Antibody Fv variants against the nitrite reductase small subunit

The target is the nitrite reductase (NAD(P)H) small subunit from Gammaproteobacteria.

Target sequence: MSQLTSNDGQPNWVKVADKSQLFPNTGVCALVNQQQIAIFWDQHKDQLFAVSNYCPFSKANVLSRGLIGDYQGQSMLAAPTYKQRFNLETGECFDDEHVSIAVYPIKESNGEILIAA

Starting Fv, with heavy (HC) and light (LC) chains each numbered sequentially: VH: EVQLVQSGAEVKKPGASVKVSCKASGYGSTNYYSHWVRQAPGQGLEWIGGIVTITGNTKYRQKFQGRVTMTADTSTSTVYMELSSLRSEDTAVYYCARKLIDRYAVVTSASFAVWGQGTLVTVSS VL: DVQVTQSPSSLSASVGDRVTITCRSSQSVLSEYGINVLSWYLHKPGKAPQLLIYEASKRESGVPDRFSGSGSGTDFTLTISSLQPEDFATYYCMQSLDDPYTFGQGTKVEIK

The predicted pose of the binder on its target:
């Protein structure tokens, strides 16, 4: 489990990409502190999301290949292959109460993409 | 942190219905799994059922099937539990509860991390 | 329904005592994902229940180190290593692997 905050509780931001390396509505994968993290840029909402690339249903690092969308105003990620749906803000699975994916704080600063992972 | 605020105490006669509300506010106020638990005087905790708030899908303990209805209004971040055909044994404190969200977990459990303050429902003739 | 039984039903203890409470499930609560779907709650009159332990052994944020959980499958234990004045309460375990979710009957911890 990676450390997400410093000893004083502040986020430990790590640069993972330049904004120019992102594609609208298409996931990209970054390696952050030995964790594969899927990054999505929702162009319509102009929002960034960072989630674990590991899908617990397929047991593979594939979530960056998923599709993002909207479900009644809530941003969601549909996994490849089996289409399980995850809340992009909380990581909760819509289809199984016992499953979630890790979600990381993400921001853009001066053209750089930063994640607290 | 999310906070759950429930509607106030109710006094009802046998055969009536009661509808208790639970409004989520604060950070992480969006939730997809909301649950209801009650405690009758001198008794332990009893799970009533739950709702997936964004889909409206529900599951109920069988003893309440046909008498309980849970609904959600996502625009106000509020869930409701309605219990009909009330009996004296339905006198209890009713709690709403939200599942623990661990943003770093790949697999999680339905553990109730956040609770409303409770709503006393008294059923008496 | 999965039956969940706590022991003891009540106990008397002094501040500083080590307290153990057991929880036994009629069926295994180990999920297909390898986690024990069992949680422990503290409940005081007039207050909402408070989550102490989830997944059998994980301490919820803000819960003091004196609380620990252990066990797997059907047998689980909550331990309070050194009882404090604020710990006099009723404790419940809950399985939430199978519907309906079920609580143990509760263990009341009273001052001696």
């Amino acid at each position: 489990m990676s450390q997400l905050t410093s000893n004083d509780g502040q986020p430990n931001w790590v640069k993972v990409a330049d904004k120019s390396q992102l594609f609208p509505n298409t996931g990209v994968c970054a390696l952050v502190n030995q964790q594969q993290i899927a990054i999505f840029w929702d162009q319509h909402k102009d929002q960034l999301f960072a989630v674990s690339n590991y899908c617990p249903f397929s047991k593979a690092n594939v979530l960056s290949r998923g599709l993002i969308g909207d479900y009644q105003g809530q941003s969601m990620l549909a996994a490849p292959t089996y289409k399980q749906r995850f809340n992009l803000e909380t990581g909760e699975c819509f289809d199984d109460e016992h499953v979630s994916i890790a979600v990381y704080p993400i921001k853009e600063s001066n053209g750089e993409i930063l994640i607290a992972a | 942190e999310v906070q759950l605020v429930q509607s106030g105490a109710e006094v009802k006669k046998p055969g009536a219905s009661v509808k208790v509300s639970c409004k989520a506010s604060g950070y992480g106020s969006t939730n997809y799994y909301s649950h209801w638990v009650r405690q009758a005087p001198g008794q332990g905790l009893e799970w009533i059922g739950g709702i997936v708030t964004i889909t409206g899908n529900t599951k109920y303990r069988q003893k309440f099937q046909g008498r309980v209805t849970m609904t959600a209004d996502t625009s106000t971040s509020t869930v409701y539990m309605e219990l009909s055909s009330l009996r004296s044994e339905d006198t209890a404190v009713y709690y709403c509860a939200r599942k623990l969200i661990d943003r770093y977990a790949v697999v999680t459990s339905a553990s109730f991390a956040v609770w409303g303050q409770g709503t006393l429902v008294t059923v008496s003739s | 329904d999965v039956q969940v039984t706590q022991s003891p039903s009540s106990l008397s203890a002094s501040v500083g005592d080590r307290v153990t409470i057991t929880c036994r499930s009629s069926q295994s609560v180990l999920s297909e994902y390898g986690i024990n779907v069992l949680s422990w709650y503290l409940h005081k009159p007039g207050k909402a229940p408070q989550l102490l332990i989830y997944e059998a052994s994980k301490r919820e944020s803000g819960v003091p180190d004196r609380f620990s959980g252990s066990g797997s499958g059907t047998d689980f234990t909550l331990t309070i290593s050194s009882l404090q004045p604020e710990d006099f309460a009723t404790y419940y375990c809950m399985q939430s692997l199978d519907d309906p979710y079920t609580f143990g009957q509760g263990t009341k911890v009273e001052i001696k």

All structures and judgments about binding here are predicted by computation, and none is measured.

1. HC T30S is predicted to bind about as well as the starting design, which remains the baseline. Serine hydrogen-bonds to target Q74, which threonine only grazes, but HC Y32 stops packing against that glutamine. The gain and loss in CDR-H1 may cancel.

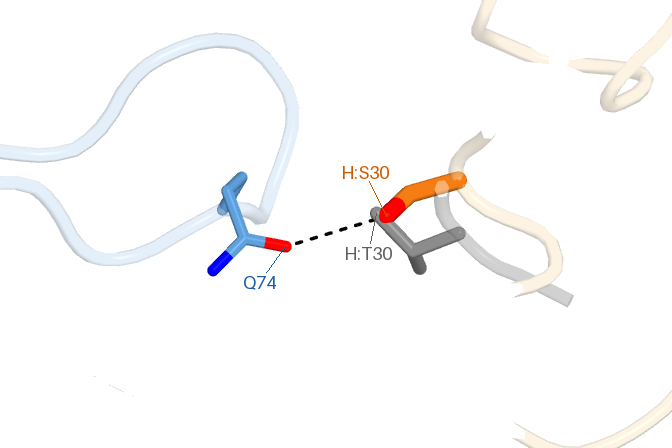
HC T30S beside target Q74, with the old binder overlaid on the new pose, the old side chain in gray, the new in orange and the target in blue. Dashes in these pictures mark polar contacts in a single prediction; the description keeps to bonds found in a majority of the models.

2. HC T108R with LC Y33W leaves predicted binding about level, and neither is kept. The larger tryptophan extends LC packing from target V99 to P56 and F57. However, HC 108 loses its backbone hydrogen bond to target H98, and HC K99 no longer rests against target E97, possibly offsetting the added nonpolar contact.

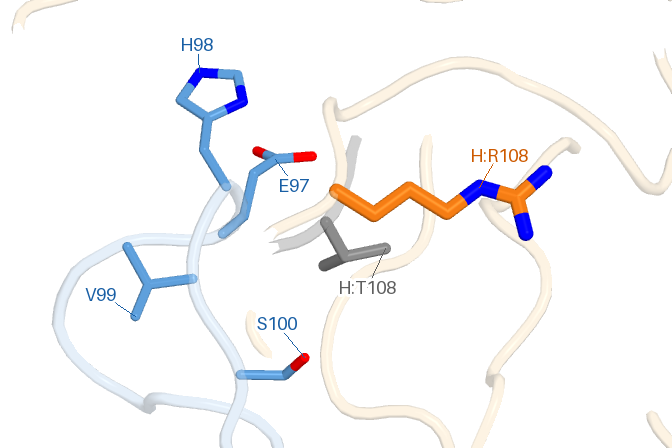
HC T108R with target E97, H98, V99 and S100.

3. For HC Y104V with HC S109T, the predicted effect is negative. In the baseline, HC Y104 lies against target L4 and HC S109 skims target H98. The variant cannot be placed reliably on the target, so contacts cannot tell which CDR-H3 mutation is responsible.

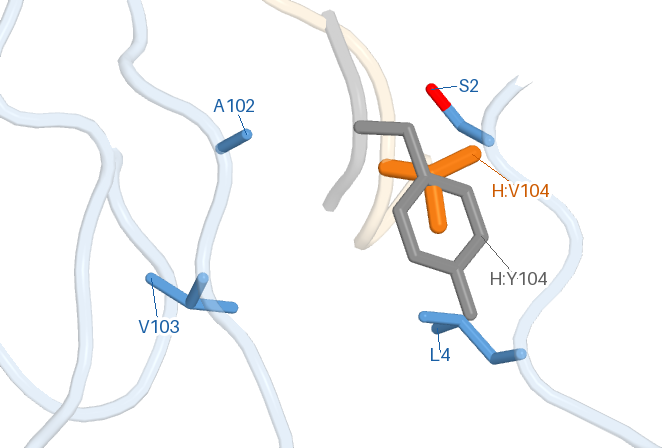
HC Y104V near target S2, L4, A102 and V103.

4. HC K99R has a neutral predicted effect, so lysine stays. Arginine keeps the packing on target E97 and reaches target E92 for a salt bridge, but gives up lysine's hydrogen bond to the E97 backbone. This looks like an even exchange of polar contacts.

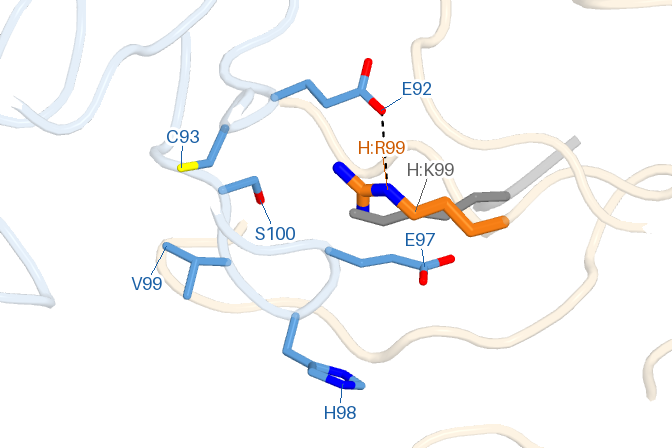
HC K99R among target E92, C93 and E97 to S100.

5. Combining HC T30Q, Y104S and T108Q makes little difference to predicted binding, and the baseline stands. HC Q30 remains peripheral, while HC S104 loses tyrosine's contact with target L4. HC Q108 retains the backbone bond to target H98 and adds packing and a hydrogen bond at target S100. The ring at HC 104 thus seems dispensable, at least in this combination.

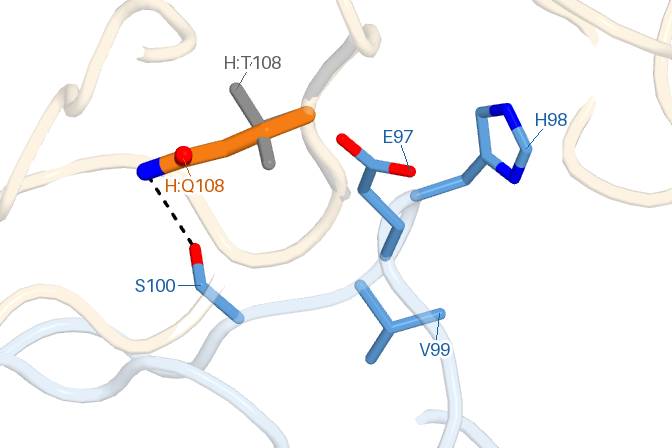
HC T108Q alongside target E97 to S100.

6. The variant carrying HC Y33R, Y104M and T108Q is predicted to bind worse. It yields no dependable pose. Since variant 5 tolerates HC T108Q and a different replacement of HC Y104, suspicion falls on losing HC Y33, which hydrogen-bonds to the backbone of target C93, F94 and E97. That mutation is not tested alone, however.

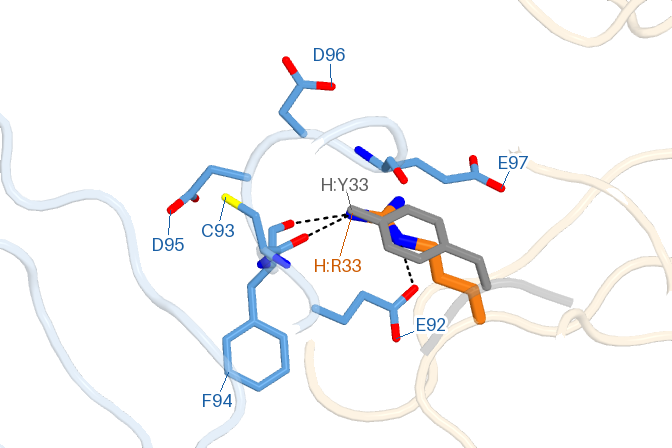
HC Y33R with the target segment from E92 to E97.

7. HC Y104H, LC Y33M and LC Y101T together have a strongly negative predicted effect. In the baseline, these tyrosines respectively pack against target L4, cover target V99 and hydrogen-bond to target E97. Threonine is probably too short to reach that carboxylate, but with an uncertain pose and simultaneous mutations, the cause is unresolved.

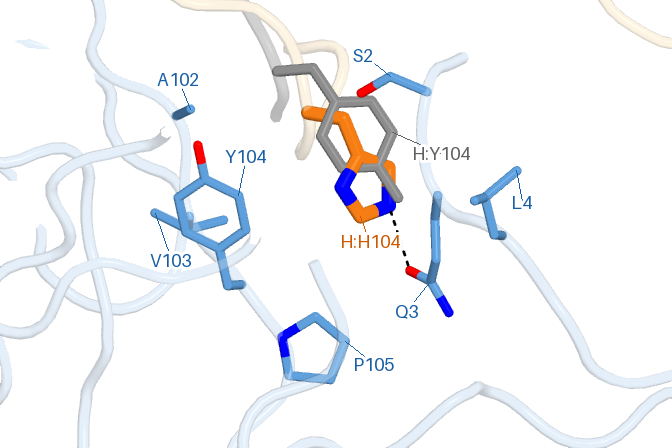
HC Y104H near target S2 to L4 and A102 to P105.

8. LC Y33S is predicted to bind worse. It removes the CDR-L1 ring that sits against target V99, and the resulting pose is unreliable. Given the tolerance of tryptophan in variant 2, this position appears to need a large side chain to cover the nonpolar patch.

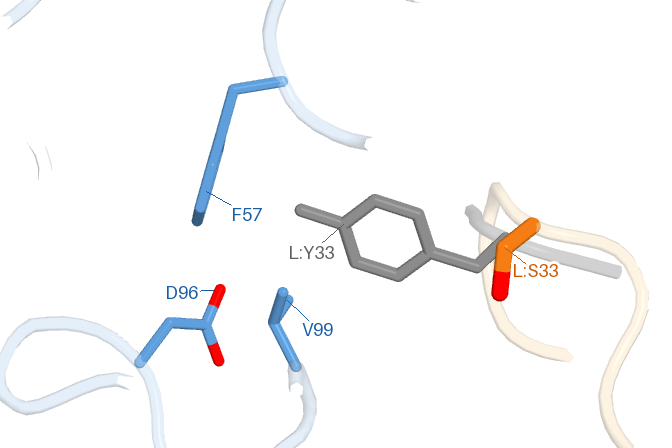
LC Y33S overlaid on the earlier design's pose, with target F57, D96 and V99.

9. HC Y32L is predicted to bind better and becomes the baseline. Leucine gives up tyrosine's hydrogen bonds to target Q74 and N87, keeps the packing against target N87, E92 and F94, and bonds to E92 through its own backbone. A compact hydrophobic side chain may let the CDR-H1 main chain settle more favorably.

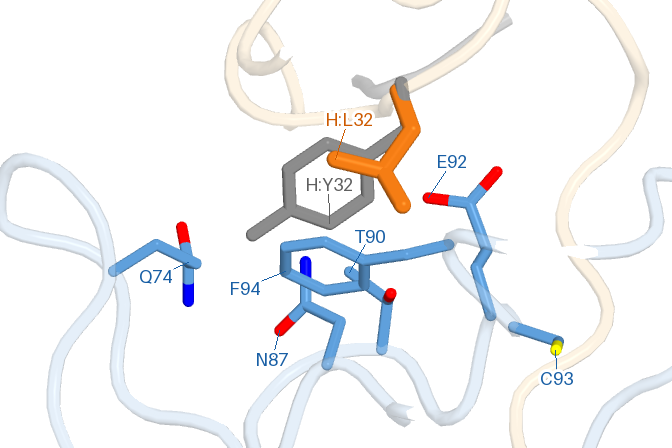
HC Y32L among target Q74, N87, E92 and F94.

10. With HC T30S, N31G and A110P, the predicted effect is positive, and all three are carried forward. HC 30 goes from glancing contact to hydrogen bonds with target E89 and, through its backbone, target N87. HC 31 stays marginal, while proline at HC 110 extends alanine's packing on target E97 to H98. HC T30S alone is neutral in variant 1, so neighboring glycine or leucine may help position the serine, or the gain may come from proline.

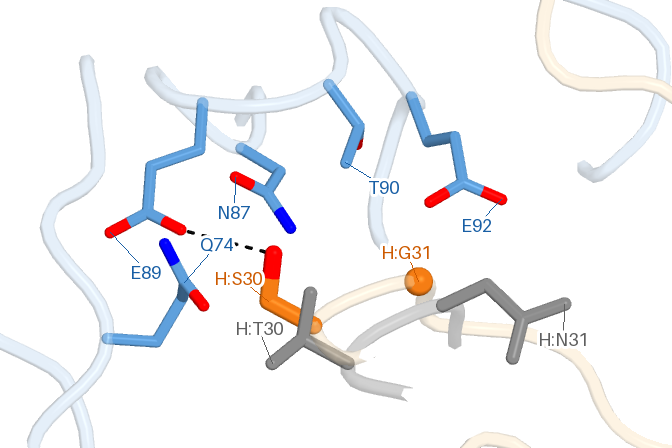
HC T30S and N31G with target Q74, N87, E89, T90 and E92.

11. HC A105R with HC V106N is predicted to bind better, giving a new baseline. Arginine loses alanine's backbone bonds to target S100 and A102, but asparagine hydrogen-bonds to target S52 and the A102 backbone. Main-chain pairing with target S100 passes from HC 106 to HC V107, which also packs against target P56, while HC T108 releases target H98. CDR-H3 appears to shift register, and neither mutation can be credited separately.

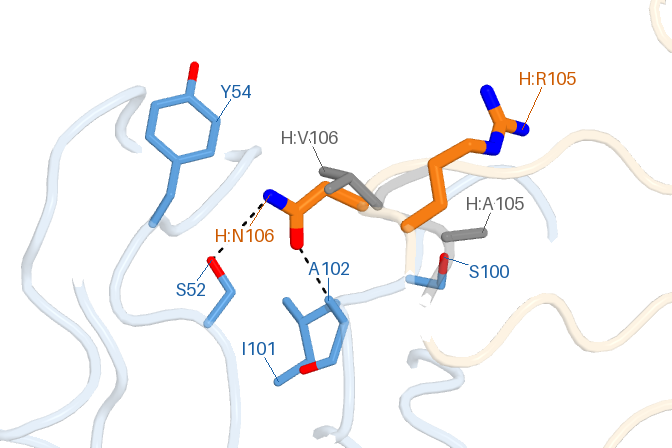
HC V106N and A105R near target S52, Y54 and S100 to A102.

12. The predicted effect of HC L32P, K99R and N106V is negative. Proline, lacking an amide hydrogen, loses leucine's backbone bond to target E92, and packing on target N87 also goes. Valine cannot reproduce asparagine's bonds to target S52 and A102. These losses apparently outweigh arginine's salt bridge to target E92 and new contacts from HC Y27 and G28 to target E89.

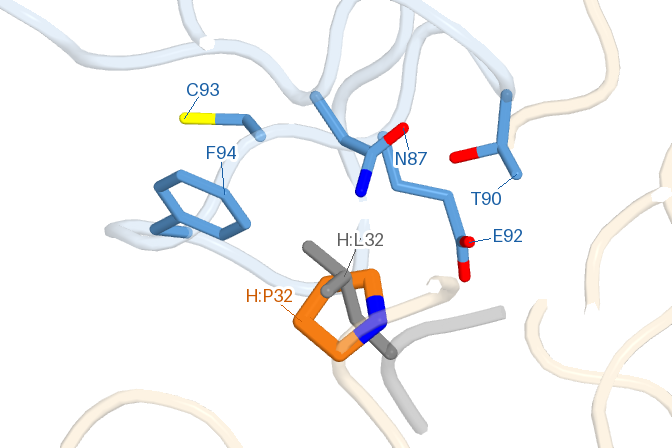
HC L32P beside target N87, T90, E92 and F94.

13. HC Y33K paired with HC V107S is predicted to bind far worse. Lysine forms a salt bridge with target E97 but loses tyrosine's bonds to the target C93 and F94 backbone. HC H35 and K59 lose their bonds to E97, suggesting that the new charge displaces existing partners. Serine also forfeits valine's packing on target P56 and main-chain pairing with target S100, so both mutations may contribute.

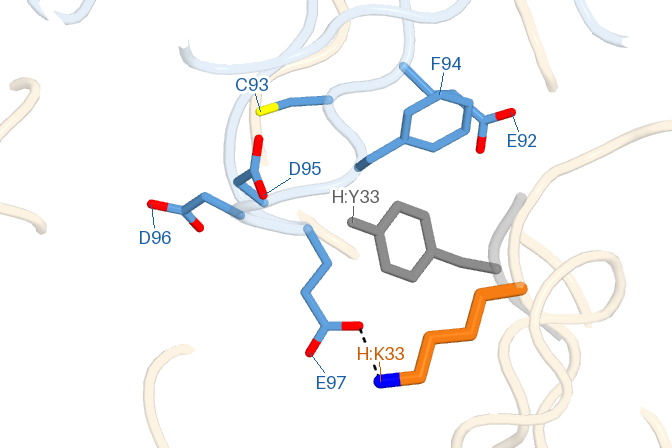
HC Y33K facing target E92 to E97.

14. HC G31N with LC S61L has a negative predicted effect. HC 31 makes only slight contact as either residue, and LC 61 has no consistent contact, so direct interactions do not explain the result. Elsewhere, HC Y33 loses packing on target E92, and HC V107 loses its target P56 contact and S100 main-chain pairing, hinting at an indirect change in loop placement.

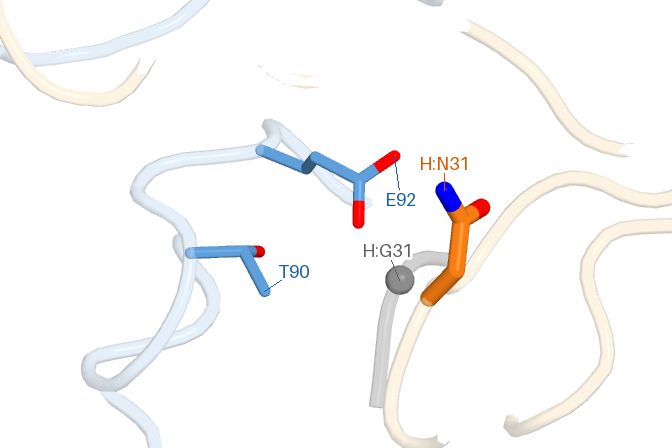
HC G31N next to target T90 and E92.

15. With HC Y33H and R105M, the Fv is predicted to bind far worse. Histidine keeps tyrosine's contacts with target C93 and E97 but misses the F94 backbone bond and E92 packing. Methionine, like arginine, only brushes target S100 to A102. HC S30 loses its bond to target N87, and HC V107 again loosens. The shorter ring at HC 33 is the likelier cause, though it is not isolated.

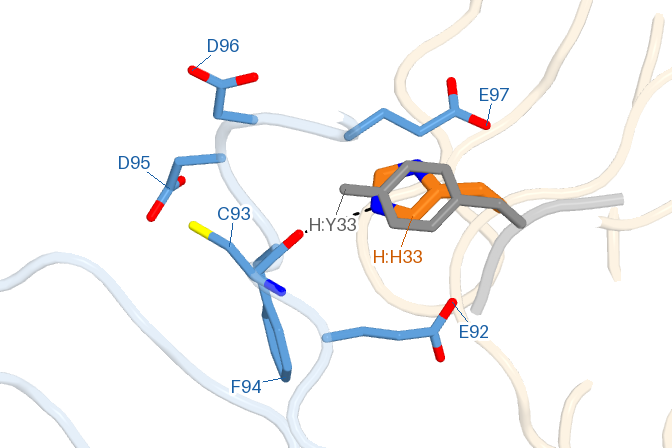
HC Y33H against target E92 to E97.

Variant 11 is the best overall and is predicted to bind far better than the start, with a confidently modelled interface. It carries HC T30S, N31G, Y32L, A105R, V106N and A110P.

Final sequence: VH: EVQLVQSGAEVKKPGASVKVSCKASGYGSSGLYSHWVRQAPGQGLEWIGGIVTITGNTKYRQKFQGRVTMTADTSTSTVYMELSSLRSEDTAVYYCARKLIDRYRNVTSPSFAVWGQGTLVTVSS VL: DVQVTQSPSSLSASVGDRVTITCRSSQSVLSEYGINVLSWYLHKPGKAPQLLIYEASKRESGVPDRFSGSGSGTDFTLTISSLQPEDFATYYCMQSLDDPYTFGQGTKVEIK

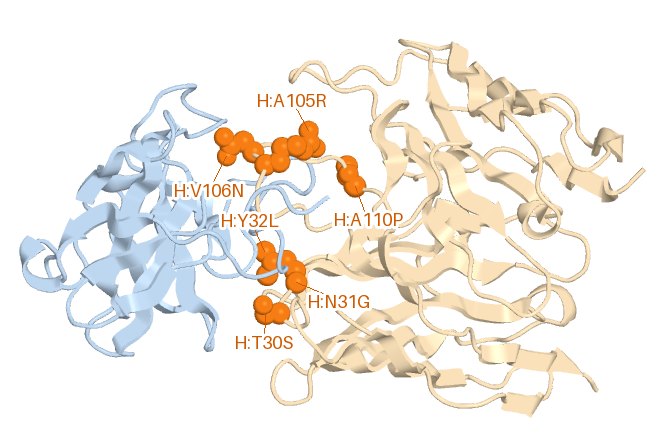
The final complex, with the target in pale blue, the binder in pale orange and side chains that differ from the start as orange spheres.

The predictions favor a binder that surrounds target E97 with hydrogen-bond donors and positive charge, supplied by HC H35, K59 and K99 and LC Y101. Along target N87 to F94, they favor tyrosine at HC 33 to reach the backbone, leucine at HC 32, and small residues at HC 30 and 31, with HC I54 adding hydrophobic packing. In CDR-H3, the preferred combination has asparagine at HC 106 for target S52 and A102, valine at HC 107 for target P56 and S100, and proline at HC 110 against target E97 and H98. LC 33 is best kept aromatic over target V99.

Every variant replacing HC Y33 is predicted to bind worse, although each carries other mutations. Serine at LC 33 is disfavored alone, while proline at HC 32, serine at HC 107 and threonine at LC 101 are suspect from combinations. The predictions give no reason to trade an existing backbone hydrogen bond for a new salt bridge.